Target, a flavodoxin-like domain-containing protein: MFKRNGVINMGKERYSILFSSMTGNTKELADAIREILPEETLDYFGLCKDADPQSEILYIGFWTDKGTADEATTTLLKSLRNKKIFLFGTAGFGGSEEYYQKVLHNVRENIDPSNQIVGEYMCQGKMPMAMRERYVKMKEDPNHKPNLDMLIENFDRALSHPDKADLEKLQKSVLR

Starting minibinder: GLTEEELDAIIEKYQKDRASYIAQIAKLEKRVARLEAEGSAKAQEQAEEAKIAAMLYLYMTEFADLEMDLAVVEYNS

Co-folded model of the target and the binder:
């Protein structure tokens, strides 16, 4: 049943947007989703750790923590039953759809089969500038890991992300 | 391409590195919790420094995961 008033007059299902964001990247994605969806049917926009979502449709955003979603997001996901879920997320590394699919696979393992995954999206997110200085300092150690140059190159590529193209792809995926 | 033995050695190496980074993150997270509970301006500064250090190890776990994925792809090519 839907209610016809100024808030839910189009008959669309109600939704919530829930996210965890350590450095702001995942919040940028959440904001982009909110931008293209009707405000009239939005029940909740906020952090996963504070959420008790009543909506049938949930847009749930995580940052990548040790190959899967952060703890607040995984805790929320494990609690959900009979929901339609759109997963979105950020990682510090980009350029590999295979990597994102592996992370998303791990995230889905927290989701009870009663739920329906209606879409997924991941993109790269920027890291704090203090990180670059630490990588450069680590190169001064003669026993440093040999791939620090690749870590720094990835940091530099990530600085512009999430970018306009990332957010537009997310929005298109949401509207499918 | 890689032999099975070479793949196994790469996976074992990065799994060990990854476990070490996770252990460092856990230590740093406990330190952050103690510092935030203290609540002083000095403790807050130290908590921020520890958070940045934990993020460094966090991204190194992503790198280890990517290197293992790359090795699997090379082995199967």
């Amino acid at each position: 049943m839907f209610k016809r008033n100024g808030v839910i007059n189009m008959g669309k299902e109600r939704y919530s947007i829930l996210f965890s964001s350590m450095t702001g990247n995942t919040k940028e994605l959440a904001d982009a989703i909110r931008e293209i969806l009707p405000e009239e049917t939005l029940d909740y926009f906020g952090l996963c750790k504070d959420a008790d979502p009543q909506s049938e449709i949930l847009y749930i955003g995580f940052w990548t923590d040790k190959g899967t979603a952060d703890e607040a997001t995984t805790t929320l996901l494990k609690s959900l039953r009979n929901k339609k879920i759109f997963l979105f997320g950020t990682a510090g590394f980009g350029g590999s759809e295979e990597y994102y699919q592996k992370v998303l696979h791990n995230v889905r393992e927290n989701i009870d089969p009663s739920n329906q995954i209606v879409g997924e999206y991941m993109c790269q997110g920027k890291m704090p500038m203090a990180m670059r200085e630490r990588y450069v300092k680590m190169k001064e150690d003669p026993n440093h890991k040999p791939n620090l140059d690749m870590l720094i190159e990835n940091f530099d590529r990530a600085l512009s992300h999430p970018d306009k193209a990332d957010l537009e792809k997310l929005q298109k995926s949401v509207l499918r | 391409g890689l032999t099975e033995e070479e793949l196994d050695a790469i996976i074992e190496k990065y799994q060990k590195d990854r476990a070490s980074y996770i252990a460092q993150i856990a230590k740093l997270e406990k330190r952050v919790a103690r510092l935030e509970a203290e609540g002083s301006a000095k403790a807050q500064e130290q908590a921020e420094e520890a958070k940045i250090a934990a993020m460094l190890y966090l991204y190194m776990t992503e790198f280890a995961d990517l290197e293992m994925d790359l090795a699997v792809v090379e082995y199967n090519s």

All structures and outcomes below were computed, and none was checked by experiment.

## Trial 1: E62D

The starting design served as the first baseline. Its E62, on helix 2, lay against target A91, F93 and Y99, hydrogen bonding to Y99 and the backbone of G92 and F93. With E62D, the modelled interaction got weaker.

D62 still reached F93 and bonded to Y99, but lost A91 and the backbone hydrogen bonds. Aspartate has the same charge on a shorter side chain, so reach probably mattered. E62 stayed.

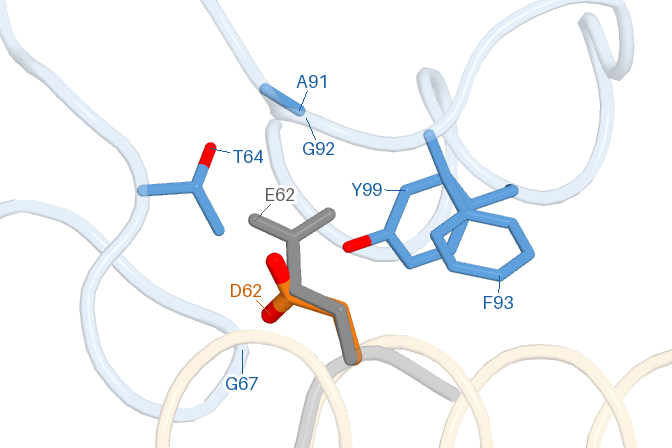
Binder E62D near target G92, F93 and Y99, with the old side chain gray, the new one orange and target residues blue. Only one of the repeated predictions is pictured each time, with dashes for its possible hydrogen bonds; only those that persist from model to model count as bonds in the text.

## Trial 2: E49A

Binder E49, on helix 2, only grazed target R134. Replacing it with alanine made the modelled interaction much weaker.

The variant could not be placed reliably on the target, and so slight an original contact did not explain the loss. The baseline was kept.

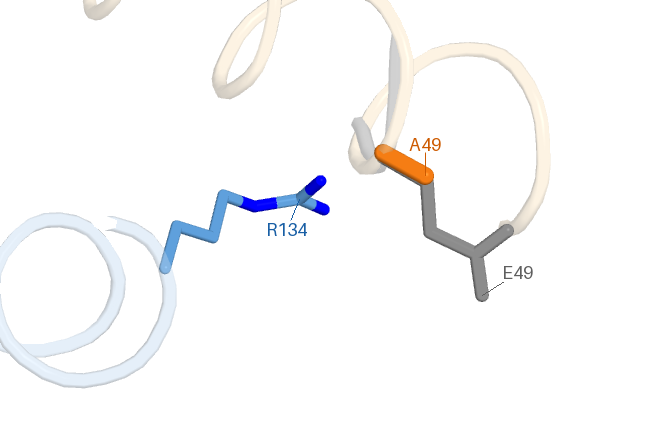
Binder E49A beside target R134, overlaid on the baseline pose.

## Trial 3: M55Y

M55Y put an aromatic ring on binder helix 2, where methionine had rested against target loop residues M22, T23 and P128. A much weaker modelled interaction followed.

No dependable binding arrangement emerged. The rigid ring may have been too bulky for a space that suited flexible methionine. M55 was retained.

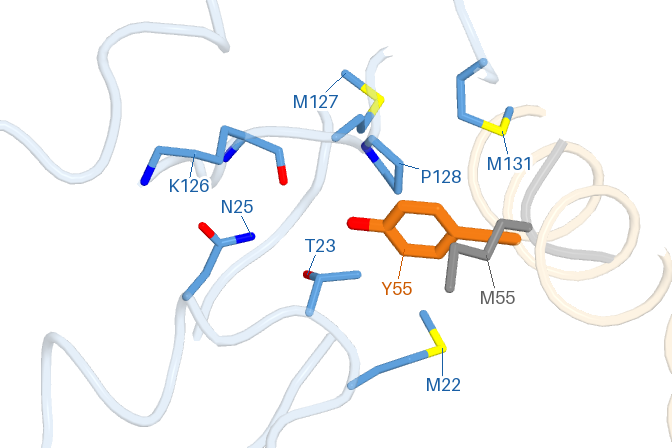
Binder M55Y superimposed on the baseline pose, near target M22, T23, P128 and M131.

## Trial 4: A53D

Binder A53, on helix 2, made marginal contact with R134 on a target helix. The replacement A53D strengthened the modelled interaction.

D53 formed a salt bridge with R134, as did binder E49. Pairing the positive arginine with a nearby carboxylate likely accounted for the gain. A53D entered the baseline.

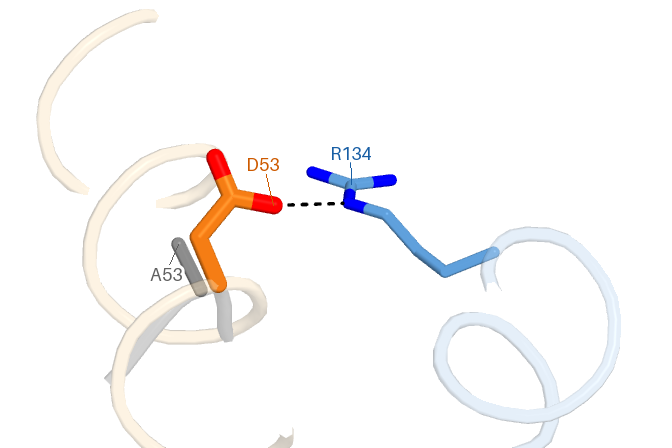
Binder A53D beside target R134.

## Trial 5: F63V

The ring of binder F63, on helix 2, sat among target F93, N147, M150 and L151. When valine took its place, the modelled interaction weakened.

V63 kept only F93 and M150. Elsewhere, binder M60 met target K145, while the salt bridge from binder E49 disappeared. Valine was probably too small to span this largely nonpolar patch, and F63 stayed.

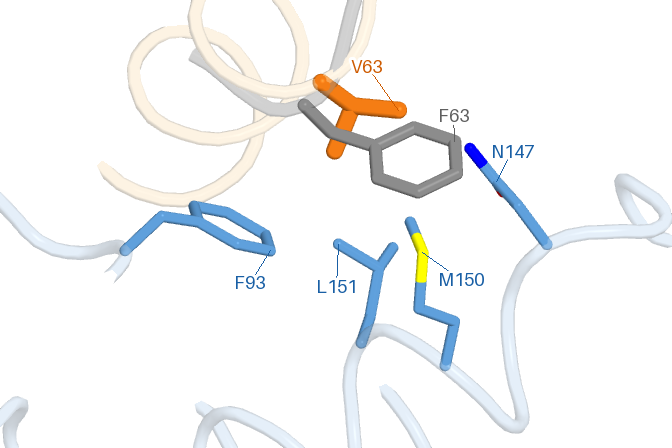
Binder F63V among target F93, N147, M150 and L151.

## Trial 6: D53G

D53G removed the binder side chain that had bridged to target R134 since trial 4. The modelled interaction came out weaker.

G53 scarcely reached R134, and new contacts from binder Y59 to target F93, Y135 and L151 did not compensate. The lost charge pair was the likely cause, perhaps compounded by glycine's tendency to loosen helices. D53 remained.

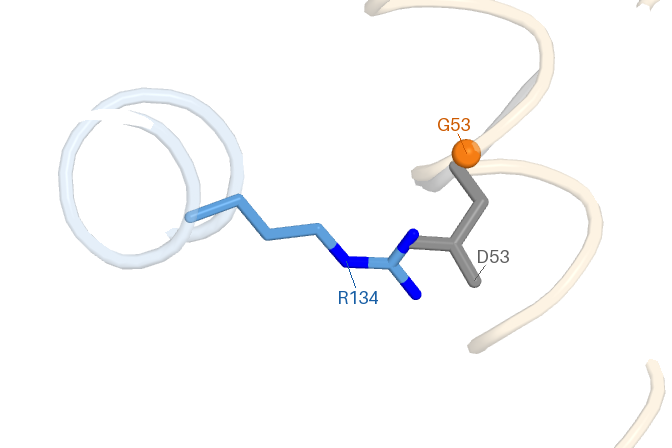
Binder D53G next to target R134.

## Trial 7: E49Q

In the baseline, binder E49 also formed a salt bridge with target R134. E49Q, which removed the charge but preserved the size, left the modelled interaction about the same.

Q49 only brushed R134. The charge at 49 thus seemed dispensable, possibly because binder D53 already paired with the arginine. The replacement was not adopted.

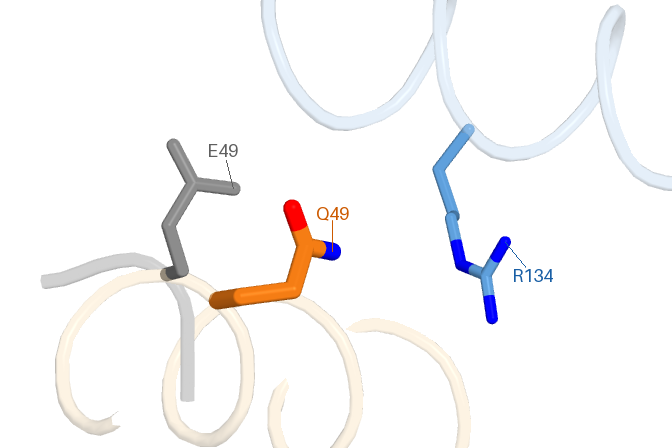
Binder E49Q alongside target R134.

## Trial 8: M55L

Binder M55, now touching target M22, T23, P128 and M131, was replaced with leucine. The modelled interaction was essentially unchanged.

L55 kept all those partners except T23. An aliphatic side chain of similar size apparently fitted where tyrosine had not. The baseline kept methionine.

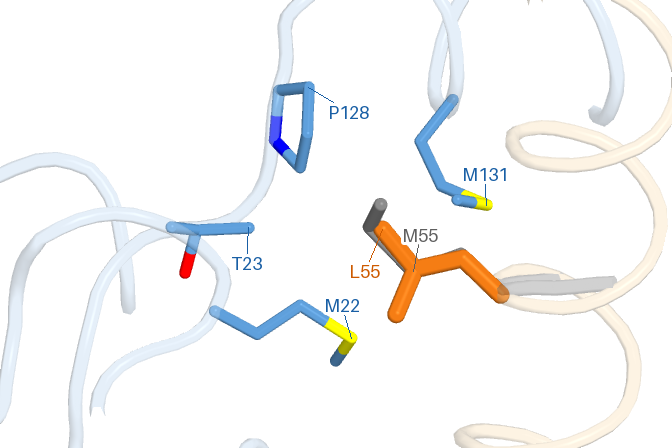
Binder M55L among target M22, T23, P128 and M131.

## Trial 9: Y21N and I52E

Binder Y21, on helix 1, had no consistent target partner, while I52, on helix 2, leaned on target A130 and R134. Together, Y21N and I52E made little difference to the modelled interaction.

N21 likewise found no partner. E52 formed a salt bridge with R134 as binder E49 lost its own, so one charge pair may simply have displaced another. Neither replacement was kept.

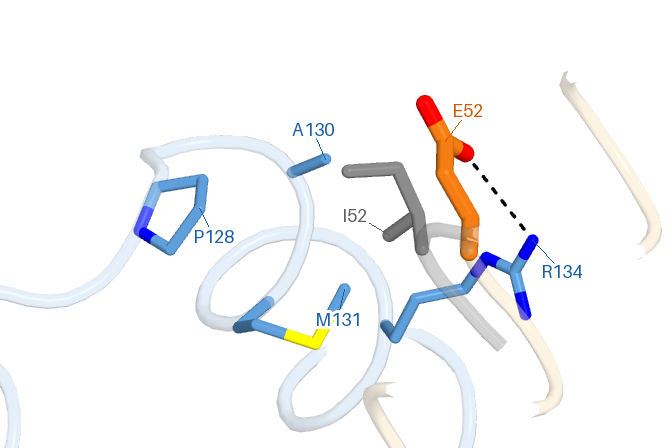
Binder I52E, from the Y21N variant, near target A130, M131 and R134.

## Trial 10: Y21L and I52E

Y21L, at the same noncontacting binder position, accompanied I52E, which again replaced the isoleucine beside target A130 and R134. The modelled interaction held roughly level.

L21 made no lasting contact. E52 touched target M131 and again took over the R134 salt bridge from binder E49. Both trials suggested that another acid near this arginine added little, and the baseline stood.

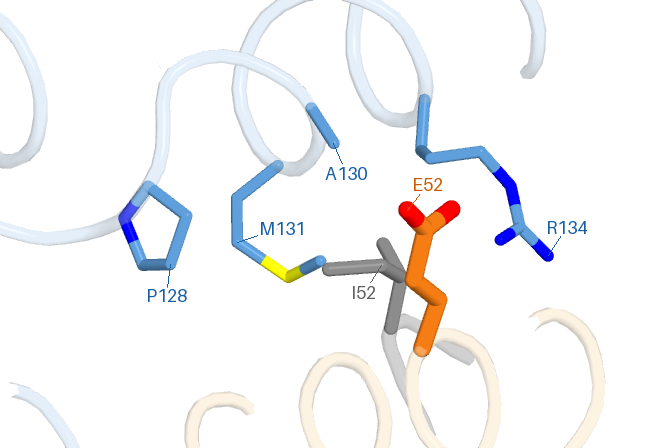
Binder I52E, from the Y21L variant, near target A130, M131 and R134.

## Trial 11: M55I and L58Q

M55I and L58Q altered adjacent turns of binder helix 2. M55 had contacted target M22, T23, P128 and M131, and L58 had lain against target M22, W63 and D65. The pair weakened the modelled interaction.

I55 retained only M22 and M131. Q58 kept W63 and hydrogen bonded to the backbone of target T64, but lost its other partners. Reduced packing was a plausible cause, though neither replacement was tested alone. Both were dropped.

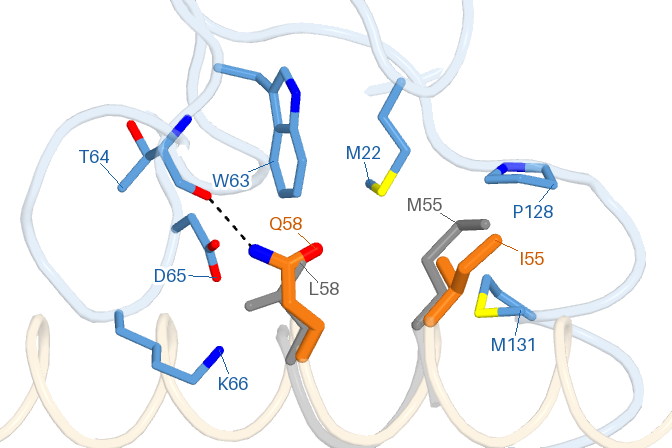
Binder M55I and L58Q near target M22, W63, T64, D65, P128 and M131.

## Trial 12: D65S

The binder's own D65, on helix 2, skimmed target K66, G67 and Y99. With serine there, the modelled interaction became much weaker.

S65 had no persistent target contact, binder L58 lost target M22, and binder E62 lost target A91. The acid may have attracted K66 or steadied its neighbours, but its light contacts did not explain the size of the effect. Binder D65 stayed.

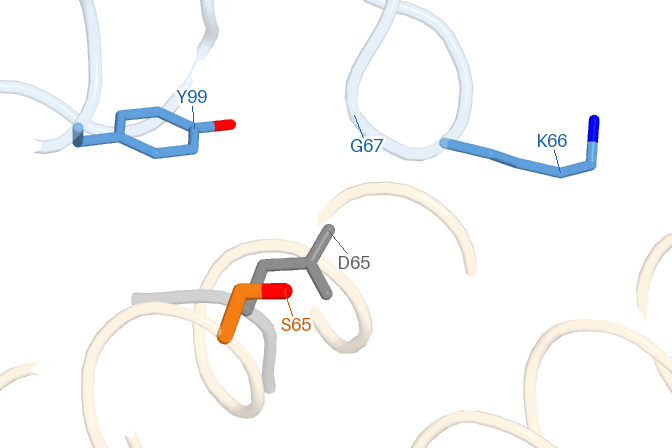
Binder D65S near target K66, G67 and Y99.

## Trial 13: R18Y and I25D

On binder helix 1, R18 hydrogen bonded to the backbone of target K66, and I25 lightly touched that lysine. Combining R18Y with I25D greatly weakened the modelled interaction.

Y18 kept the backbone bond and D25 gained a salt bridge with K66, yet helix 2 contacts shifted, with binder L58 leaving target M22 and D65. The pair may have disturbed how the binder sat, although their separate effects were unknown. Neither went forward.

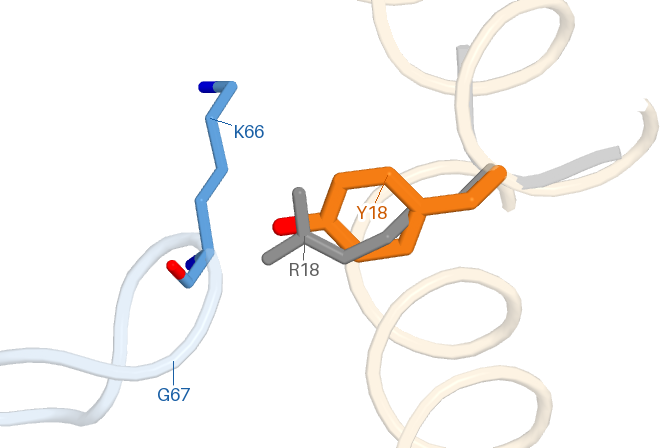
Binder R18Y beside target K66 and G67.

## Trial 14: D69V

Binder D69, on helix 2, lay against target helix residues E98 and K102, forming a salt bridge with the lysine. After D69V, the modelled interaction was stronger.

V69 gave up the bridge but nestled against target E98, Y99 and K102. Added nonpolar contact and relief of repulsion from E98 probably outweighed the lost charge pair. D69V joined the baseline.

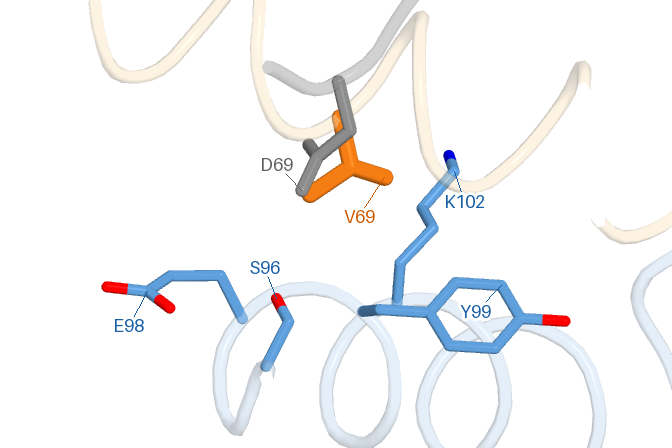
Binder D69V near target E98, Y99 and K102.

## Trial 15: L56F and E67M

On binder helix 2, L56 touched target R134 and Y135, while E67 just reached target M150. L56F and E67M together gave a stronger modelled interaction.

F56 kept leucine's partners and added target M138, while M67 settled against M150. Fuller hydrophobic coverage of these target helices likely helped, but the gain could not be assigned to either replacement. Both were carried forward.

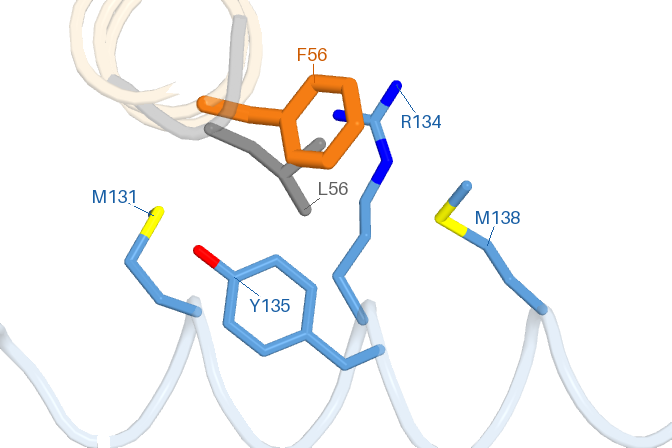
Binder L56F among target M131, R134, Y135 and M138.

## Trial 16: L66I

Binder L66, on helix 2, rested on the rings of target F93 and Y99. Exchanging it for isoleucine produced no appreciable change in the modelled interaction.

I66 kept both contacts and added target S96, while binder I52 lost target A130. Either isomer seemed able to cover this aromatic surface. L66 was retained.

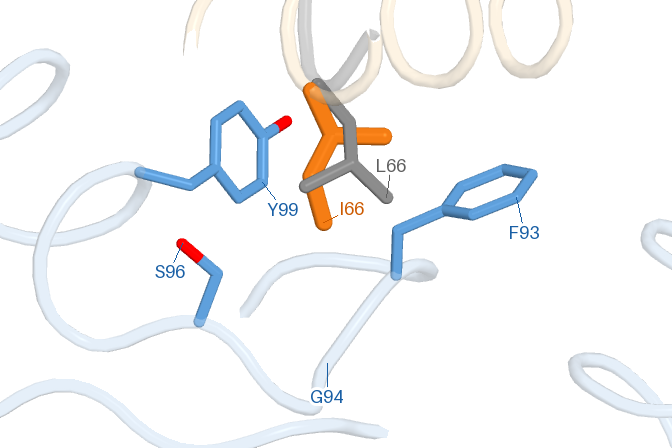
Binder L66I near target F93, S96 and Y99.

## Resulting design

The best design carried A53D, L56F, E67M and D69V. Its interface was predicted with confidence, and its modelled interaction was much stronger than that of the starting design.

Final sequence: GLTEEELDAIIEKYQKDRASYIAQIAKLEKRVARLEAEGSAKAQEQAEEAKIDAMFYLYMTEFADLMMVLAVVEYNS

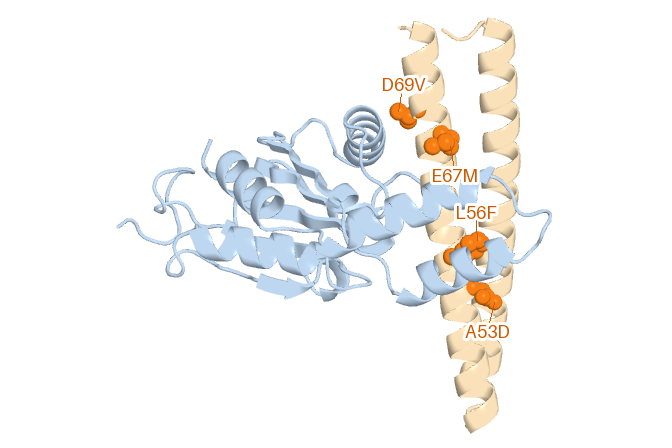
The final complex, with the target pale blue, the binder pale orange and the side chains changed from the start as orange spheres.

## What the predictions favored

Binder helix 2 carried most of the interface, with helix 1 contacting target K66. The predictions favored glutamate at 62, long enough to reach the backbone of target G92 and F93, and aspartate at 53, opposite target R134.

Around these polar contacts, they favored hydrophobic binder residues: methionine or leucine at 55, phenylalanine at 63, leucine or isoleucine at 66, valine at 69, and F56 with M67 as a pair. Binder L58 covered target M22 and W63, while binder Y59, never varied, lay against target G92, M127, P128 and M131.

The predictions argued against shortening binder 62 or 63, tyrosine at 55, glycine at 53, and the combinations M55I with L58Q and R18Y with I25D. Light contact did not make a position safe to trim: E49A and D65S both greatly weakened the modelled interaction, although glutamine was tolerated at 49 with D53 present. Salt bridges depended on their surroundings, since one was favored at 53, another at 52 brought no evident gain, and nonpolar packing was preferred at 69.